# Side-chain swaps in a nanobody against a DUF1573 protein

The target is a DUF1573 domain-containing protein from Sporocytophaga.

Target sequence: MKKVFFACILLCSVNLTQGQYKEEPAIILEISHMKWDQKVINLGKIKLNNPSTATFRFTNNGTSPLIVSDVKASCSCTVAEFTKEPVGPGKSGQVKAQYNASKLGSFSKTVTVYYNEEGGMETLTIEGEVVE

Starting nanobody, numbered sequentially along the chain: DVQLVESGGGSVQAGGSLRLSCAASGRTSSIKFVAWFRQAPGKEREFVVAIDVGDGLASYADSVKGRFTISVDNAKDTVYLQMNSLKPEDTAVYYCAAYVFNPRRRVFKTYWGLGTQVTVSS

A model of the two together, with the target as the first chain:
């Protein structure tokens, strides 16, 4: 027993430097678990100074919670809110973007959604035309 | 860095209750969310519940909703999982995970505990 133990100790100390090897690189296809019903919503013709809201819905197709950490609009003319609670597997959440419609003509505004997956950033677009 | 230690596991009979604790140490003010997962022998790890430690909003897996309750004690940097009406199907190693948000990079980093065993007998 002591001889086997002593030989095991010597082999373990020698093997400490031999147990390291580089992992082979792998091709990893990035798959988002945040599945959006739509990423672009056209509000059509909306009236001047009549704020209008688009609702973007997503579903968690993964096995871990999806967590929206922040939402940033491309301009101050657009405000956004989002599902604050964690969105569990198979559950849905939403991002609402309201455009203030304070300027006549065609518009296209983006909302960036940050969430807890690698590369977890999604761009949503609200578009339309402000008319009198 | 964040370190997590689970405790409160053990053996109970079906219908019984246990309370798990997830004690956090290190840079705990950076934790935004905590989740519990569980893994039964020969099965994949599954989601149980997640909570926003700031506002207390939680999302439960359907299999535990109404039986399990998550809560936060920010003064102790500890998250609790109260497990009531336990079933043999709840037998698993339970892990807590902390989600730390980096506002500059706008990404999360996840830290895991080592797990605590829960065994529910018929």
């Amino acid at each position: 027993m002591k001889k086997v133990f002593f030989a095991c100790i010597l082999l373990c100390s020698v093997n400490l430097t031999q147990g390291q090897y580089k992992e082979e690189p792998a091709i990893i296809l990035e798959i988002s678990h945040m599945k959006w019903d739509q990423k672009v919503i056209n509000l059509g013709k909306i009236k001047l100074n009549n704020p209008s809201t688009a609702t973007f819905r997503f579903t968690n197709n993964g096995t871990s919670p999806l967590i929206v950490s922040d939402v940033k609009a491309s301009c101050s003319c657009t405000v956004a809110e989002f599902t604050k609670e964690p969105v569990g597997p198979g559950k849905s959440g939403q991002v609402k973007a309201q455009y203030n419609a304070s300027k006549l003509g065609s518009f296209s505004k983006t909302v960036t959604v940050y969430y807890n997956e690698e590369g977890g950033m999604e761009t949503l677009t609200i578009e339309g035309e402000v008319v009198e | 860095d964040v370190q997590l230690v689970e405790s409160g596991g053990g053996s109970v009979q079906a219908g019984g209750s246990l309370r798990l604790s997830c004690a956090a140490s290190g840079r705990t003010s950076s934790i935004k969310f905590v989740a519990w997962f569980r893994q039964a022998p020969g099965k994949e790890r599954e989601f149980v519940v997640a909570i926003d430690v700031g506002d207390g909003l939680a999302s439960y897996a359907d299999s535990v909703k109404g039986r399990f309750t998550i809560s936060v004690d920010n003064a102790k940097d500890t998250v609790y999982l109260q497990m009531n009406s336990l079933k043999p199907e709840d037998t698993a190693v339970y892990y807590c995970a902390a989600y730390v948000f980096n506002p500059r990079r706008r990404v999360f980093k996840t830290y895991w505990g080592l797990g605590t065993q829960v065994t529910v007998s018929s």

All structures and binding effects here are computed rather than measured, so they may be mistaken.

## 1. I51A

Adding I51A to the binder should make binding about the same. This CDR2 residue only grazes target P86, whether it is isoleucine or alanine, so trimming it gives up little. Nearby, binder S59 moves off target P86 and hydrogen-bonds to the backbone of G88 instead. The starting nanobody remains the parent sequence.

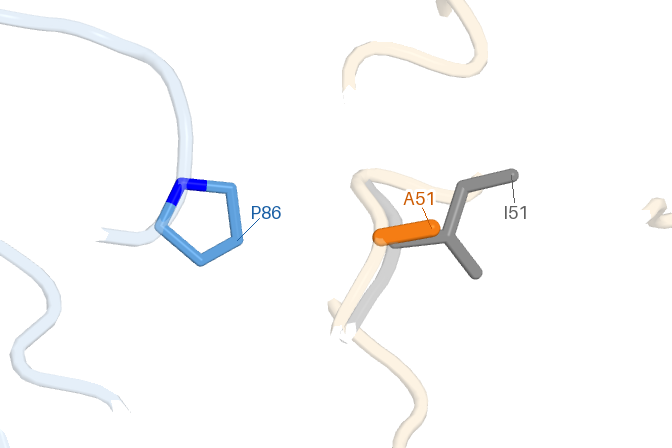
I51A beside target P86, with the old binder overlaid on the new pose (old side chain gray, new one orange, target residues blue). These views use one predicted model apiece and draw its polar contacts as dashes; the text follows the consensus of the predictions, so the two can differ.

## 2. I51P

The model says I51P weakens the interface with the target, and it cannot place this design reliably. Since alanine is tolerated here, losing the isoleucine is unlikely to be the cause. Proline lacks a backbone NH and restricts the chain's angles, so it probably distorts CDR2. The swap is dropped.

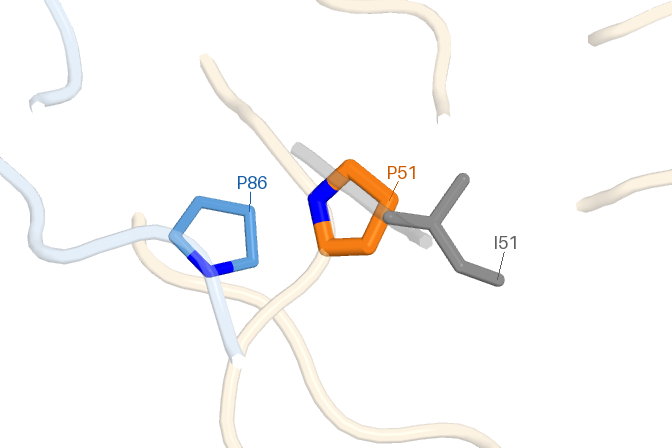
I51P and target P86.

## 3. A50S

Taken on its own, A50S appears to strongly disfavor binding in the prediction. The CDR2 alanine nestles against target P65 and P86, while the serine design has no dependable binding mode. A hydroxyl between proline rings would likely shed its water without finding a hydrogen-bond partner. Alanine stays.

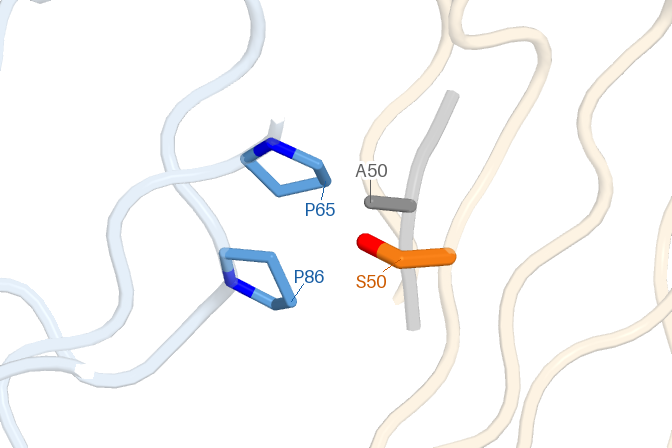
A50S with target P65 and P86.

## 4. F33D

Given F33D, the model would expect greatly diminished binding. F33 in CDR1 rests on target I67 and P86, and with aspartate the complex becomes uncertain. The likely problem is that a charge now faces a greasy patch that a hydrophobic ring used to cover. The parent sequence is unchanged.

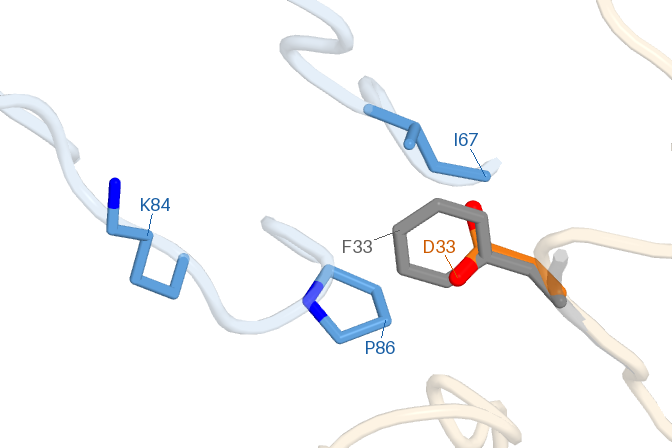
F33D laid onto the earlier design's pose, with target I67, K84 and P86.

## 5. R106Q

The R106Q substitution is predicted to be roughly neutral for affinity. This CDR3 arginine forms a salt bridge with target D70 and leans on Y114, but it also sits near the positive K72. Glutamine keeps only the Y114 contact. The lost attraction and the relieved repulsion may cancel, and the swap is not kept.

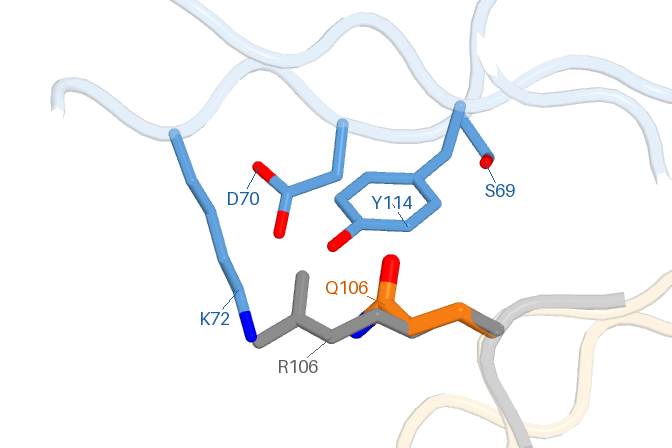
R106Q with target S69, D70, K72 and Y114.

## 6. L57F/Y99K/R106D

The sequence containing L57F/Y99K/R106D is predicted to bind much more loosely and is discarded. In the parent sequence, L57 in CDR2 touches target E85, Y99 in CDR3 covers P65 and I67, and R106 pairs with D70.

The new design has no trustworthy placement. Lysine could be putting a charge on hydrophobic surface, and aspartate could repel target D70, but these swaps come together and none can be singled out.

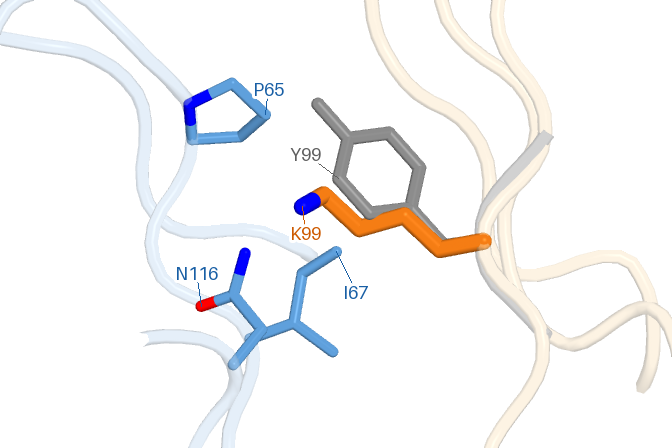
Y99K laid onto the earlier design's pose, with target P65, I67 and N116.

## 7. S59K

Adding S59K to the binder should make binding far weaker. The CDR2 serine lies against target P86 and hydrogen-bonds to its backbone. With lysine, the model finds no convincing arrangement, perhaps because a long, charged side chain cannot fit so close to the target loop. Serine stays.

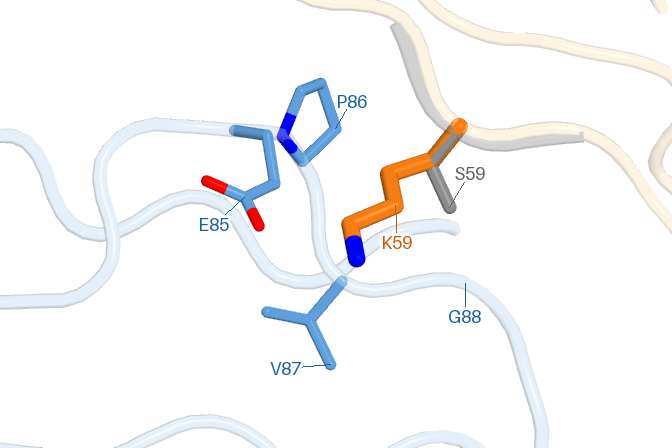
S59K laid onto the earlier design's pose, with target E85, P86, V87 and G88.

## 8. D52S

The model says D52S greatly strengthens the interface with the target. The CDR2 aspartate only brushes target K84 and P86, and serine brushes just P86. Binder S59 also gains a hydrogen bond to the backbone of target G88.

Those small changes hardly explain so large an effect, especially as the G88 bond also appears with the neutral I51A. One possibility is that the aspartate was costly to strip of water and had no firm salt bridge to compensate. This design becomes the parent sequence.

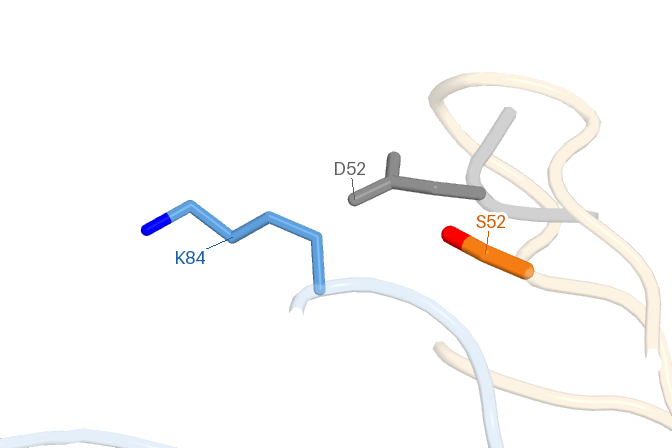
D52S and target K84.

## 9. L57R/F101L/R106T

Taken together, L57R/F101L/R106T appear to be about binding-neutral in the model. R57 keeps the contact with target E85 and adds a salt bridge to it. In CDR3, L101 meets target S69 as the phenylalanine did. T106 loses both the D70 salt bridge and the unfavorable closeness to K72, and only skims S69 and Y114. Gains and losses may offset each other, and none of these swaps is carried forward.

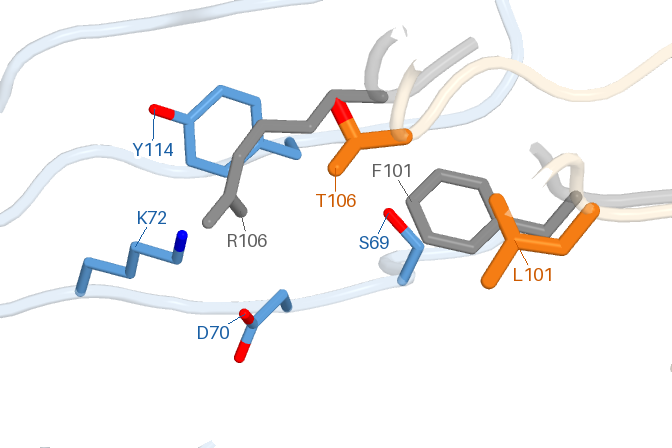
R106T and F101L with target S69, D70, K72 and Y114.

## 10. F33W/F101W/R106L

Given F33W/F101W/R106L, the model would expect improved binding. W33 retains target I67 and P86 and reaches S69 as well. W101 extends from target S69 to D70 and Y114. L106 gives up arginine's charge interactions but stays against Y114.

The larger rings plausibly cover more of the target's strand surface, while leucine is a suitably nonpolar neighbor for a tyrosine ring. This comparison cannot divide the credit, and all three swaps join D52S in the parent sequence.

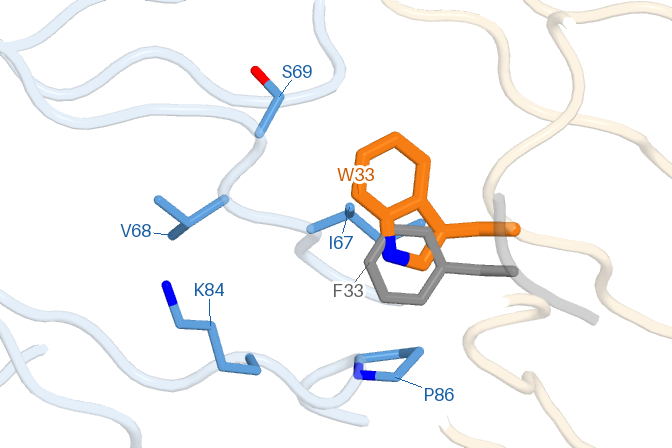
F33W with target I67, V68, S69, K84 and P86.

## 11. A50K

The A50K substitution is expected to reduce affinity sharply and is rejected. Alanine's fit against target P65 and P86 gives way to a complex the model cannot settle. Together with A50S, this suggests a snug, nonpolar spot that accepts neither a small hydroxyl nor a long, charged chain.

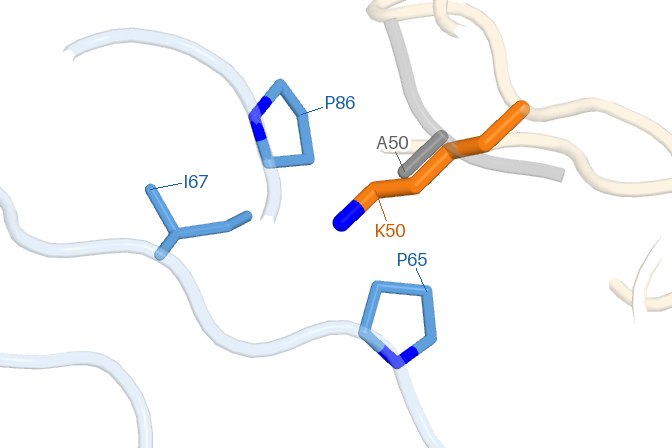
A50K with target P65, I67 and P86.

## 12. D55S

The sequence containing D55S is predicted to bind about as tightly as the parent sequence. This CDR2 aspartate makes only glancing contact with target K84, and serine makes no consistent contact at all. The position seems peripheral, so removing an acidic residue from this loop is not automatically helpful. D55 stays.

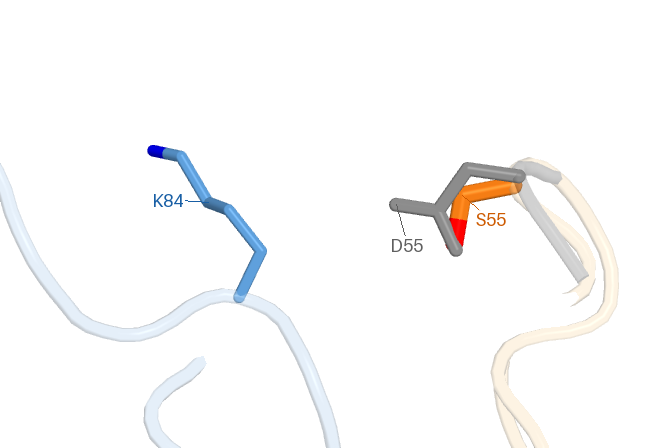
D55S and target K84.

## 13. S59K

Adding S59K to the current parent sequence should again make binding far weaker. Here the serine is only lightly in touch with target P86 and G88, yet lysine still leaves the binding mode unresolved. That points more toward lysine's bulk or charge than toward the loss of a particular hydrogen bond. Serine is retained.

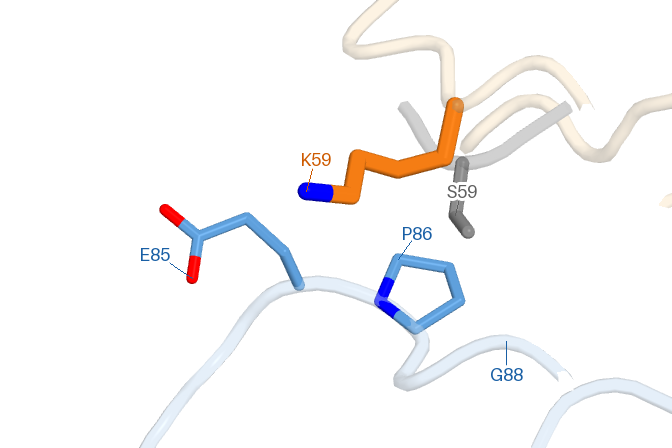
S59K with target E85, P86 and G88.

## 14. W33V

The model says W33V leaves the interface about as strong as before. Valine holds on to target I67 and P86 but falls short of S69. Elsewhere, binder Y99 gains contact with target P65, and binder W101 loses contact with D70. A small hydrophobic residue apparently can serve here, but with no clear gain, W33 stays.

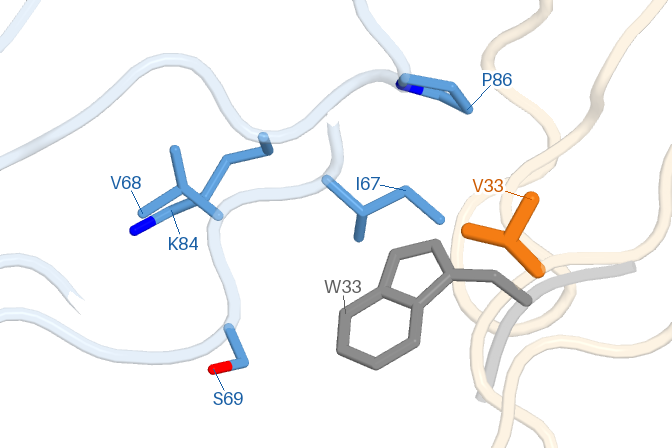
W33V with target I67, V68, S69, K84 and P86.

## 15. W33F

Taken on its own, W33F appears to disfavor binding in the model. Restoring phenylalanine keeps target I67 and P86, loses S69, and brings binder Y99 against target P65. Valine makes those same changes without a penalty, so the contacts do not explain the difference. Tryptophan is kept, and its advantage over phenylalanine suggests that F33W contributes to the gain in design 10.

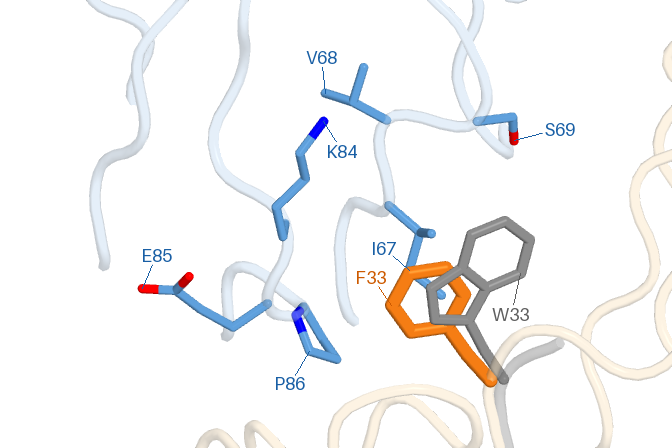
W33F with target I67, V68, S69, K84, E85 and P86.

## 16. I31K

Given I31K, the model would expect improved binding. The CDR1 isoleucine has no lasting contact with the target, and lysine only just reaches target S69. More happens elsewhere: binder L57 meets target K84, S59 hydrogen-bonds to the P86 backbone, and Y99 settles against P65, while W101 loses D70.

The benefit may be indirect, with a water-friendly residue at the edge letting the binder seat slightly differently. I31K joins the parent sequence.

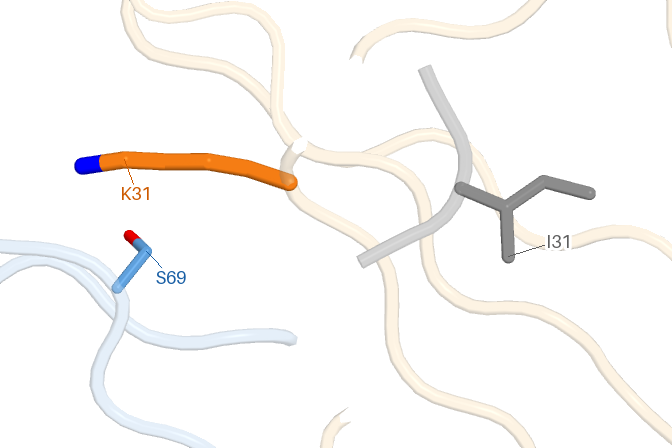
I31K near target S69, with the old binder overlaid on the new pose.

## 17. L57I/Y99K/L106W

The L57I/Y99K/L106W substitutions are predicted to reduce affinity greatly and are not kept. In the parent sequence, L57 lies along target K84 and E85, Y99 spans P65, I67 and N116, and L106 rests on Y114. After the swaps, the model cannot position the binder with confidence.

Y99K is shared with design 6, which makes a charge on the P65/I67 patch the natural suspect. It is never tested alone, so that remains an inference.

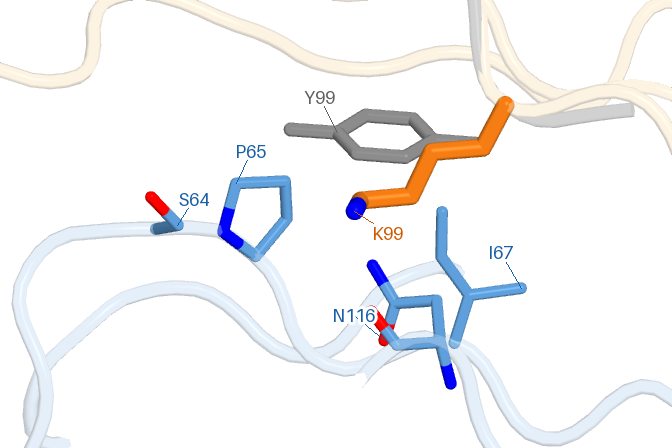
Y99K laid onto the earlier design's pose, with target S64, P65, I67 and N116.

## What the predictions favor for this target

The best design is number 16, carrying I31K/F33W/D52S/F101W/R106L. It has a confidently modelled interface and is predicted to bind much better than the starting nanobody.

Its sequence: DVQLVESGGGSVQAGGSLRLSCAASGRTSSKKWVAWFRQAPGKEREFVVAISVGDGLASYADSVKGRFTISVDNAKDTVYLQMNSLKPEDTAVYYCAAYVWNPRRLVFKTYWGLGTQVTVSS

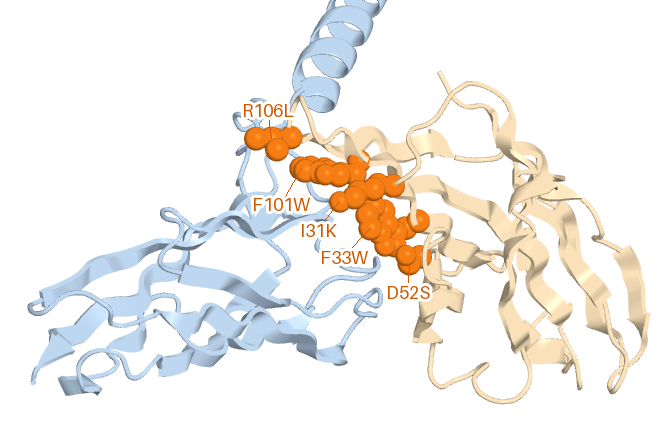
The whole final complex, with the target pale blue, the binder pale orange and the side chains that differ from the start as orange spheres.

The predictions favor hydrophobic cover over the target's loop residues P65, I67 and P86. Binder A50 supplies a small nonpolar side chain, Y99 an aromatic ring, and position 33 does best with tryptophan or valine. Framework F37 and F47 also contact target P65, and binder D62 forms a salt bridge with target K91, though none of these three is varied.

On the target's strands, the favored design places binder W101 over S69 and Y114, L106 against Y114, and the untested F108 across I67, S69, Y115 and N116. A salt bridge to target D70 appears dispensable. Beside target P86, the model prefers small polar serines at binder positions 52 and 59, and at the edge it prefers lysine to isoleucine at 31.

The swaps to avoid, according to the predictions, are serine or lysine at binder position 50, aspartate at 33, lysine at 59, proline at 51 and probably lysine at 99. Overall, the model favors close, uncharged packing in the center, with charges left at the rim.